The starting design is a nanobody that lays its CDR3 loop across nicotinate-nucleotide adenylyltransferase from Terriglobia, with CDR1 and CDR2 gathered around one target tryptophan. The structures are modeled, so read every binding effect as a prediction rather than a measurement.

Target sequence: MEFVLGGAPDSERVAILAGSFNPPTIAHMQLVDAARAHADEVLCVLPRVFPHKHYFGATMQQRLEMLRTLGLSVALSEKGLFADIAQEVRVHYPRLKELSFLCGADAAERILTWDYGDPHFAHRMLRHFNLLVAPRGSAFIPQEDFVQHVLPLDIGDDYHAVSSSEVRERVRSNQPWEHLVPPPIVEHVRSIYS

Starting nanobody: QVQLQESGGGLVQAGGSLRLSCAASGRTISNYDMGWFRQAPGKEREFVAAVNRNGTSTYYADSVKGRFTISRDNAKNTVFLQMNSLKPEDTAVYYCAGTLSQGDVRDEELYEYWGKGTQVTVSS

Predicted structure:
């Protein structure tokens, strides 16, 4: 794991927002802001660039510039599984006591039901971290087996679950989009995705 | 490195069926979650279907659910997309993709390896 921005090593509670940030959206910022009640630091984790993969939208450098402009802590990982990312994070934070991943309700539903070739996968991964889950109209309620590790994230009643792909589509089609990204990056988004 | 090659595309009348194949080489796909994406002219590539590495879980886009079936044969290193009740709006280039990463299987950024695509054209 490579820390690009932030990564204060004395943090005891870390919340991870894993994603591509192509671009960052108001949904990402609402998750980050709500997570501060549960964490001393919120860390954005992006995948490393794969040399054989074709990338679209923003380059990695452009994504990092938008995240820097937003004042977010940022790391790059070669790992694909959340349990492996969690292990890399624990190496950097020797005082770590609590580790969480942030996600929306739809993402949480898929993460908890997708077994990755093992029907007990979700139970095993939740030994390593909690999920903090944004509401979908109301608080996310997991199945009983997960209630100790899958926790509702209190965002209030105006959570806007906009995706990066929706923002990119609106920019390309000249539909209103500026309100769907954090104000400091509006001009970055206009320059990159138009 | 995994190399993916789609086949089975072509021209078909509305209401017809096609079966796409995705042959993998260079590595076995038995450790990979696999997906199908499609790109219509002038649109971004969109999610169609995904299957987990042992074939026990699947997920479908709402627009294809009940009409399309993803499957895999790890012994043949191959992924399939059975497409039934085809509609003109299914016209696209179809891509096979693979990932070792955990995340939202609908997100194309999750997928590391991609095929070159096969054209499917559904005439009215």
């Amino acid at each position: 794991m490579e820390f690009v921005l932030g990564g204060a090593p004395d943090s005891e509670r870390v919340a991870i927002l894993a994603g591509s940030f192509n671009p960052p959206t108001i949904a990402h910022m609402q998750l980050v802001d709500a997570a501060r009640a549960h964490a001393d630091e919120v860390l954005c984790v992006l995948p490393r660039v794969f040399p054989h993969k074709h990338y679209f939208g923003a380059t990695m450098q452009q994504r990092l510039e938008m995240l820097r402009t937003l004042g977010l802590s940022v790391a790059l990982s070669e790992k694909g599984l959340f349990a492996d990312i969690a292990q890399e994070v624990r190496v950097h934070y020797p005082r770590l006591k609590e580790l969480s991943f942030l996600c929306g309700a739809d993402a949480a539903e898929r993460i908890l039901t997708w077994d990755y070739g093992d029907p007990h996968f979700a139970h095993r991964m939740l030994r390593h971290f909690n999920l903090l889950v944004a509401p979908r109209g109301s608080a996310f309620i997991p199945q009983e087996d997960f209630v100790q590790h899958v926790l509702p994230l209190d965002i209030g009643d105006d959570y806007h679950a906009v995706s990066s792909s929706e923002v990119r589509e609106r920019v390309r089609s000249n539909q209103p989009w500026e309100h769907l990204v954090p104000p400091p990056i509006v001009e970055h988004v206009r320059s990159i995705y138009s | 490195q995994v190399q993916l090659q789609e086949s089975g595309g072509g021209l078909v009348q509305a209401g017809g069926s096609l079966r796409l194949s995705c042959a993998a080489s260079g590595r076995t796909i038995s450790n990979y979650d696999m997906g199908w994406f499609r790109q219509a002219p002038g649109k971004e590539r969109e999610f169609v279907a995904a299957v987990n590495r042992n074939g026990t879980s699947t997920y479908y886009a709402d627009s294809v659910k009940g009409r399309f079936t993803i499957s895999r044969d790890n012994a043949k290193n191959t992924v399939f997309l059975q497409m039934n009740s085809l509609k003109p709006e299914d016209t696209a280039v179809y891509y096979c993709a693979g990932t070792l990463s955990q995340g939202d299987v609908r997100d194309e950024e999750l997928y590391e390896y991609w095929g070159k695509g096969t054209q499917v054209t559904v005439s009215s």

Numbering runs sequentially along each chain, not by an antibody scheme. Mutated positions always belong to the binder.

## Valine at 102

The first variant changes Q to V at position 102 in CDR3. The glutamine hydrogen-bonds to the backbone of target G80 and F82 and rests against L81, F82, Y116 and F121. Is the predicted effect on affinity enhancing, neutral or detrimental?

Detrimental. The pose shifts, and valine only grazes target L81, F82 and I111. It probably lacks the reach and polar tip this site uses.

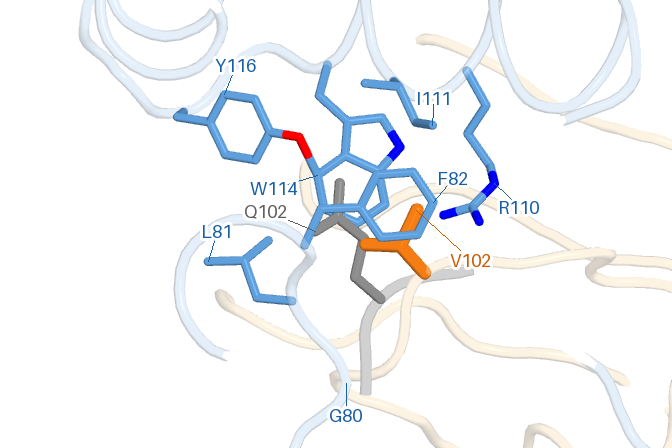
Q to V at position 102 near target G80, L81 and F82, with the old side chain gray, the new one orange and target residues blue. Throughout, dashed lines are the polar contacts of just the one model drawn; the discussion ignores those that don't recur across predictions.

## Positions 105, 109 and 111

This variant changes V to L at 105, E to T at 109 and Y to D at 111. In the target, the valine touches W114, the glutamate bonds to S20 and R63, and the tyrosine's backbone bonds to K53. Does predicted binding strengthen?

No, it weakens greatly, and the model finds no reliable placement. Losing the salt bridge to R63 may contribute, but no mutation is isolated.

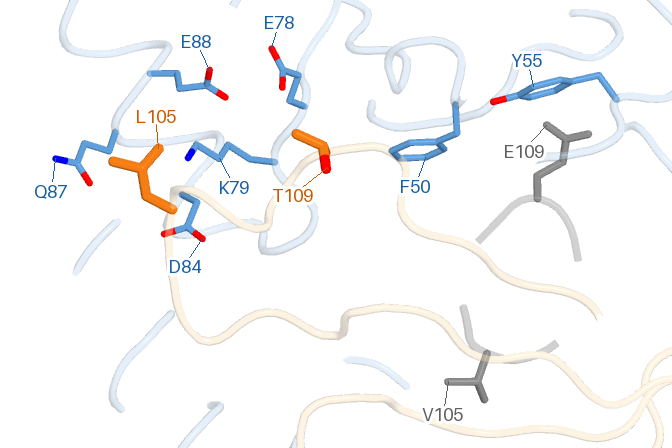
E to T at 109 and V to L at 105, overlaid on the earlier pose, with target F50, Y55 and K79.

## Positions 28, 106 and 109

Here the mutations are T to S at 28, R to Y at 106 and E to D at 109. The threonine has no steady partner, the arginine lies against the similarly charged target R110, and the glutamate pairs with target R63. Does this damage modeled binding?

It doesn't; binding improves, and all three carry forward. Tyrosine hydrogen-bonds to target R110, aspartate keeps the salt bridge and adds a bond to target N22, and serine stays uninvolved. Relieved repulsion and the added bonds are plausible causes, though the credit cannot be divided.

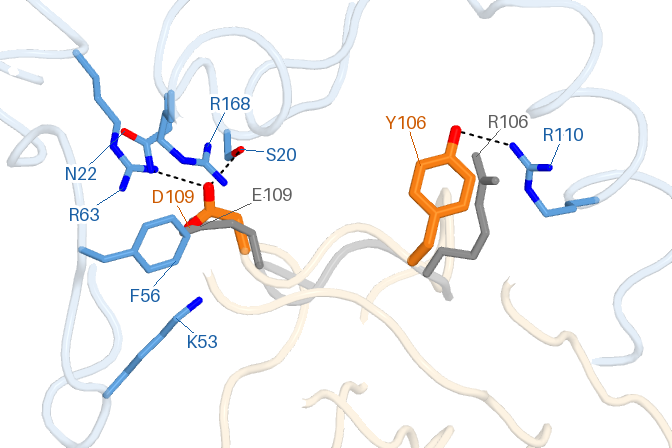
E to D at 109 and R to Y at 106, with target N22, R63 and R110.

## Positions 100, 109 and 111

Next come L to H at 100, D to G at 109 and Y to V at 111. The leucine skims target G80 and L81, the aspartate bonds to S20, N22 and R63, and the tyrosine's backbone holds K53. Should we expect tighter or looser binding than the running best?

Far looser. The pose moves, histidine finds no steady partner, valine hardly reaches target K53, and glycine keeps only a backbone bond to it. The missing carboxylate is a likely contributor.

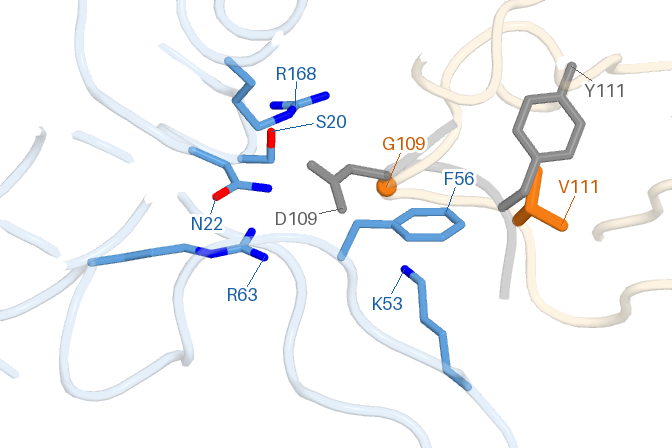
D to G at 109 and Y to V at 111, with target S20, K53 and R63.

## Phenylalanine at 112

This variant changes E to F at position 112, which lies against target F50. How would you classify the predicted effect on affinity?

As detrimental. Phenylalanine still touches F50, so the contacts leave the decline unexplained.

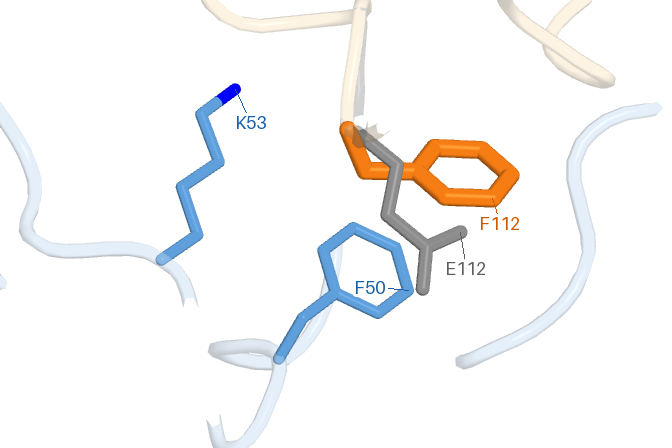
E to F at 112, beside target F50 and K53.

## Tryptophan at 57

In CDR2, the mutation is S to W at position 57, where serine rests on target W114. Does it bring stronger predicted binding than the running best?

No, binding weakens. Tryptophan merely brushes target R110 and T113, and binder D33 loses its hold on target W114 and Y116. The large ring may fit poorly here.

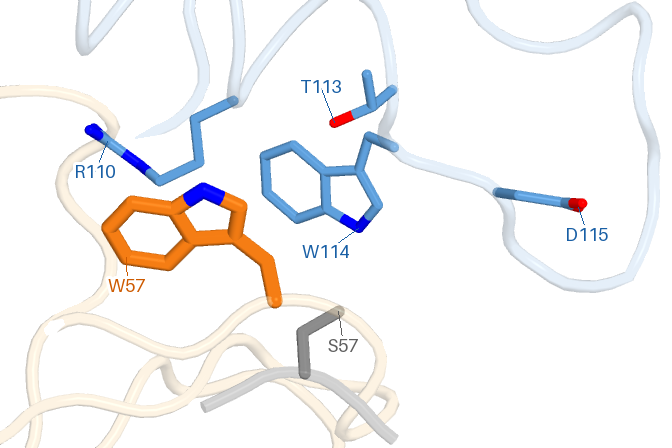
S to W at 57, with target R110, T113 and W114.

## Lysine at 101

This variant changes S to K at position 101, which lightly touches target G80. Is the mutation expected to harm binding?

It is; binding suffers. Lysine just grazes target L81, the pose shifts, and binder Q102 loses its backbone bond to target G80. The longer chain may dislodge its neighbor.

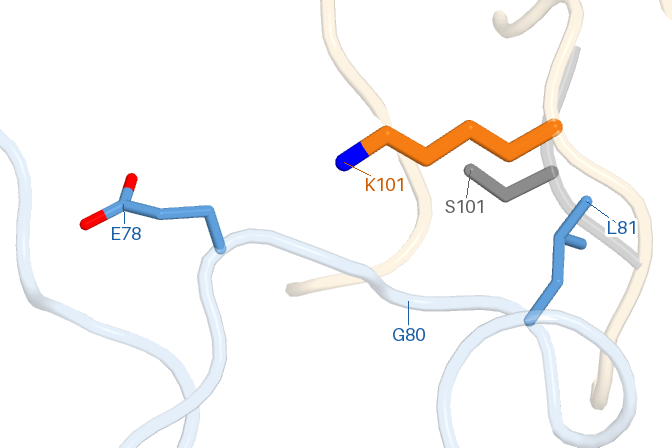
S to K at 101 near target G80 and L81, with the old binder overlaid on the new pose.

## Alanine at 103

Now the mutation is G to A at position 103, where glycine skims target F82 and Y116. Would you predict a tighter or looser hold?

Tighter, and alanine is kept. It packs against target A18, and the backbones at binder positions 102 and 103 bond to target R110. The methyl probably fills a small space and steadies the loop, although binder D33 loses its bond to target W114.

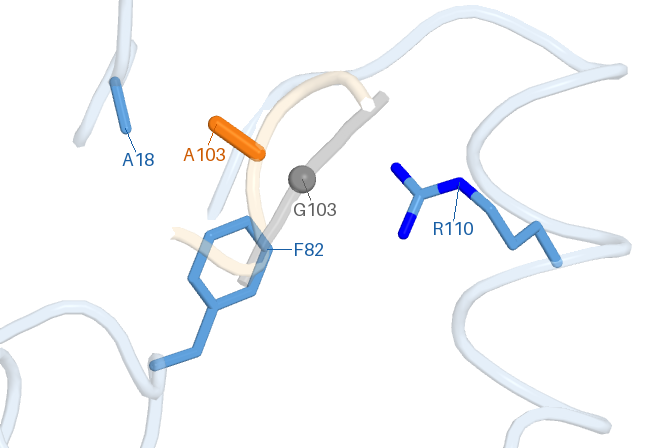
G to A at 103, with target A18, F82 and R110.

## Positions 57, 105 and 110

This variant combines S to V at 57, V to W at 105 and L to E at 110. In the target, the serine grazes T113, the valine touches R110, and the leucine nestles against G19, S20 and P47. Is the computed effect enhancing, neutral or detrimental?

Strongly detrimental. The new valine and tryptophan both touch target R110, while glutamate bonds to S20 but leaves P47. Burying a charge in leucine's place could be costly, though any of the three may be responsible.

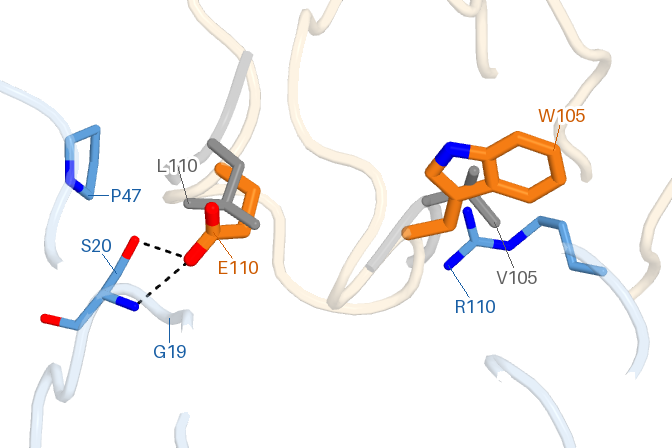
L to E at 110 and V to W at 105, with target S20, P47 and R110.

## Positions 52, 56 and 111

The mutations are N to F at 52, T to R at 56 and Y to D at 111. The asparagine touches target W114, the threonine brushes D115, and the tyrosine's backbone bonds to K53. Does stronger modeled binding result?

No, it is much weaker, with no trustworthy pose. Aspartate at 111 appears in both variants that lack one, which makes it suspect but proves nothing.

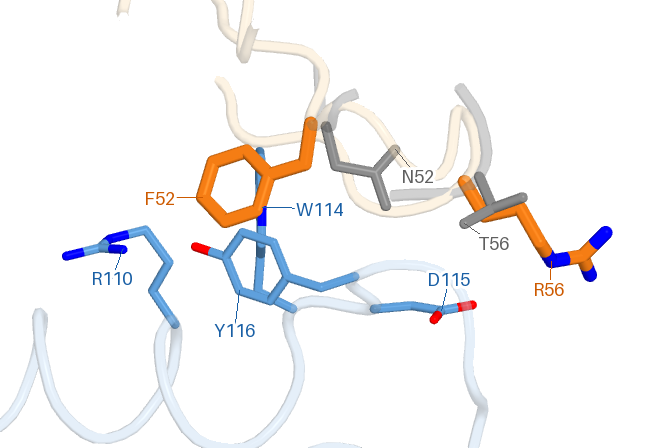
N to F at 52 and T to R at 56, overlaid on the earlier pose near target W114 and D115.

## Leucine at 57

This variant changes S to L at position 57, where serine only just meets target T113. Does predicted binding suffer?

It doesn't; binding improves, and leucine joins the running best. It packs against target E109 and R110, while binder N52, N54 and Y59 gain contacts. Leucine seems long enough to cover the carbon stems of those charged residues without tryptophan's bulk.

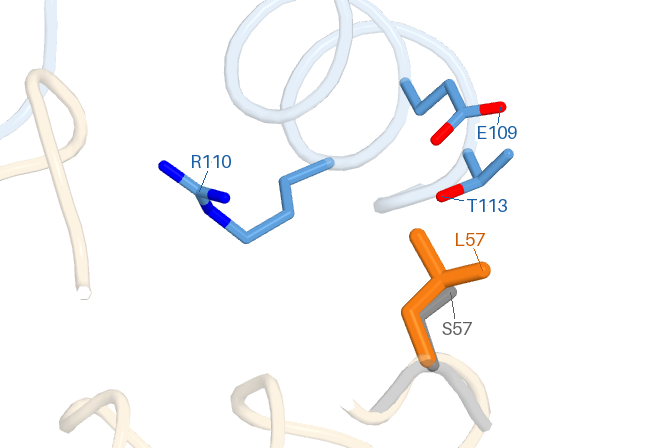
S to L at 57 near target E109 and R110, with the old binder overlaid on the new pose.

## Lysine at 109

Here the mutation is D to K at position 109. The aspartate forms salt bridges with target K53 and R63 and a hydrogen bond with N22. Do you expect the variant to bind more tightly or more loosely?

Much more loosely. The pose shifts and lysine has no lasting contact, probably because the positive site repels it.

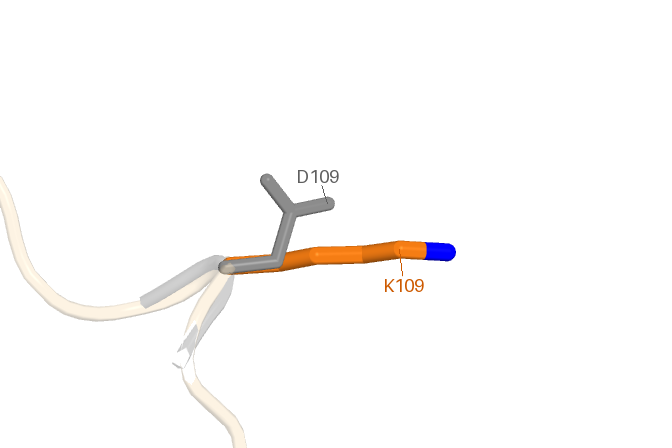
D to K at 109, with the old binder overlaid on the new pose and no target residue drawn.

## Tryptophan at 53

This variant changes R to W at position 53, which leans on target W114. Which way does predicted affinity move, if at all?

It stays about level, so arginine remains. Tryptophan touches target W114 and D115 and bonds to the T113 backbone. Losses elsewhere, including the bond from binder Q102 to target Y116, may offset those gains.

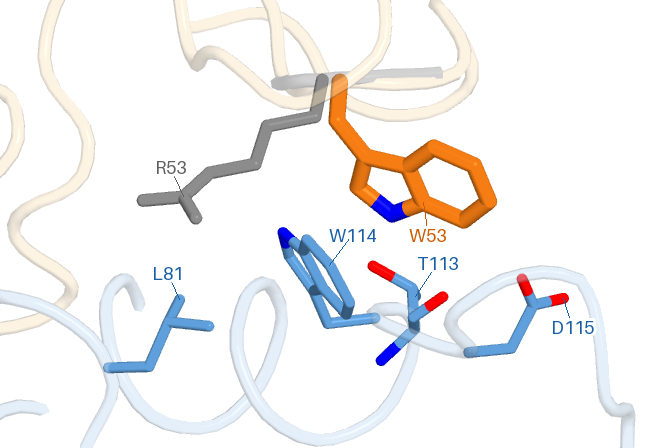
R to W at 53, with target T113, W114 and D115.

## Tyrosine at 110

The mutation is L to Y at position 110, where leucine sits against target G19, S20 and P47. Does modeled binding surpass that of the running best?

No, it weakens. Tyrosine bonds to the target G19 backbone and still touches P47, but leaves S20, and binder N52 and N54 lose contacts. The ring may alter how the nanobody sits.

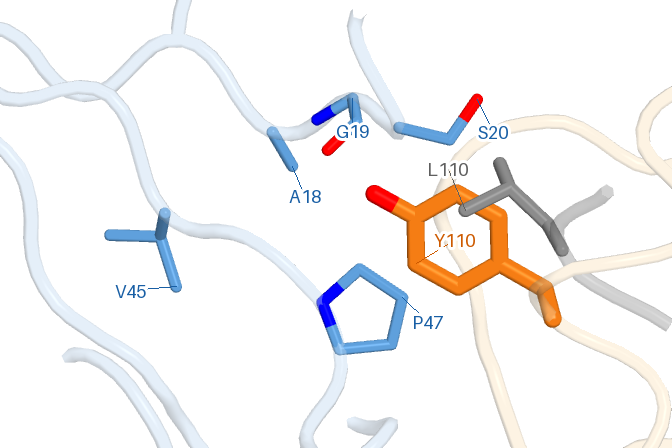
L to Y at 110, with target G19, S20 and P47.

## Positions 52, 54 and 104

This variant changes N to E at 52, N to D at 54 and D to Q at 104. The asparagines touch target R110 and W114 respectively, and the aspartate grazes R110. Is predicted binding damaged?

It is, severely. Glutamate gains a salt bridge with target R110, but the new aspartate sits near negative target D115, and glutamine makes only glancing contact. Repulsion may contribute, though the effects cannot be separated.

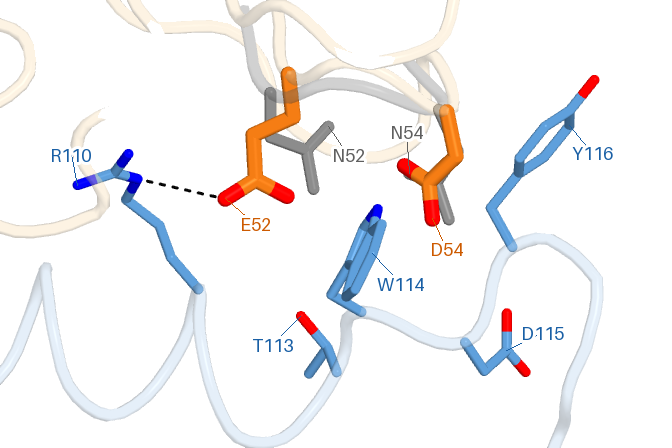
N to D at 54 and N to E at 52, with target R110, W114 and D115.

## What the target favors

The best design carries S28, L57, A103, Y106 and D109. It is predicted to bind far better than the start, with a confidently modeled interface.

Final nanobody: QVQLQESGGGLVQAGGSLRLSCAASGRSISNYDMGWFRQAPGKEREFVAAVNRNGTLTYYADSVKGRFTISRDNAKNTVFLQMNSLKPEDTAVYYCAGTLSQADVYDEDLYEYWGKGTQVTVSS

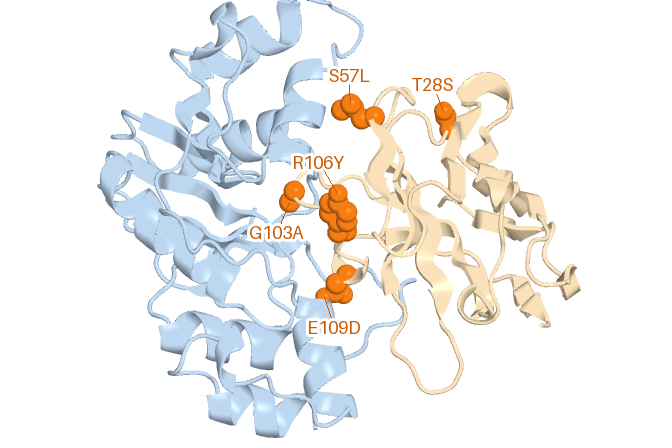
The final complex, with the target pale blue, the binder pale orange and the mutated side chains as orange spheres.

The predictions favor an acid at binder position 109, facing target K53 and R63, and glutamine at 102, bonding to the target backbone at G80 and F82. They favor modest nonpolar side chains nearby: alanine at 103 against target A18, leucine at 110 against target P47, and leucine at 57 against target E109 and R110. The best model also pairs binder D33 with target R110 and framework E44 with target R168 and R172, though neither is tested by mutation.

The predictions disfavor lysine at binder positions 101 and 109, valine at 102, and the aromatic replacements tried at 57, 110 and 112. Aspartate at 54 or 111 deserves caution, on evidence from combined mutations only. An extra bond appears useful only when the surrounding interface can accommodate it.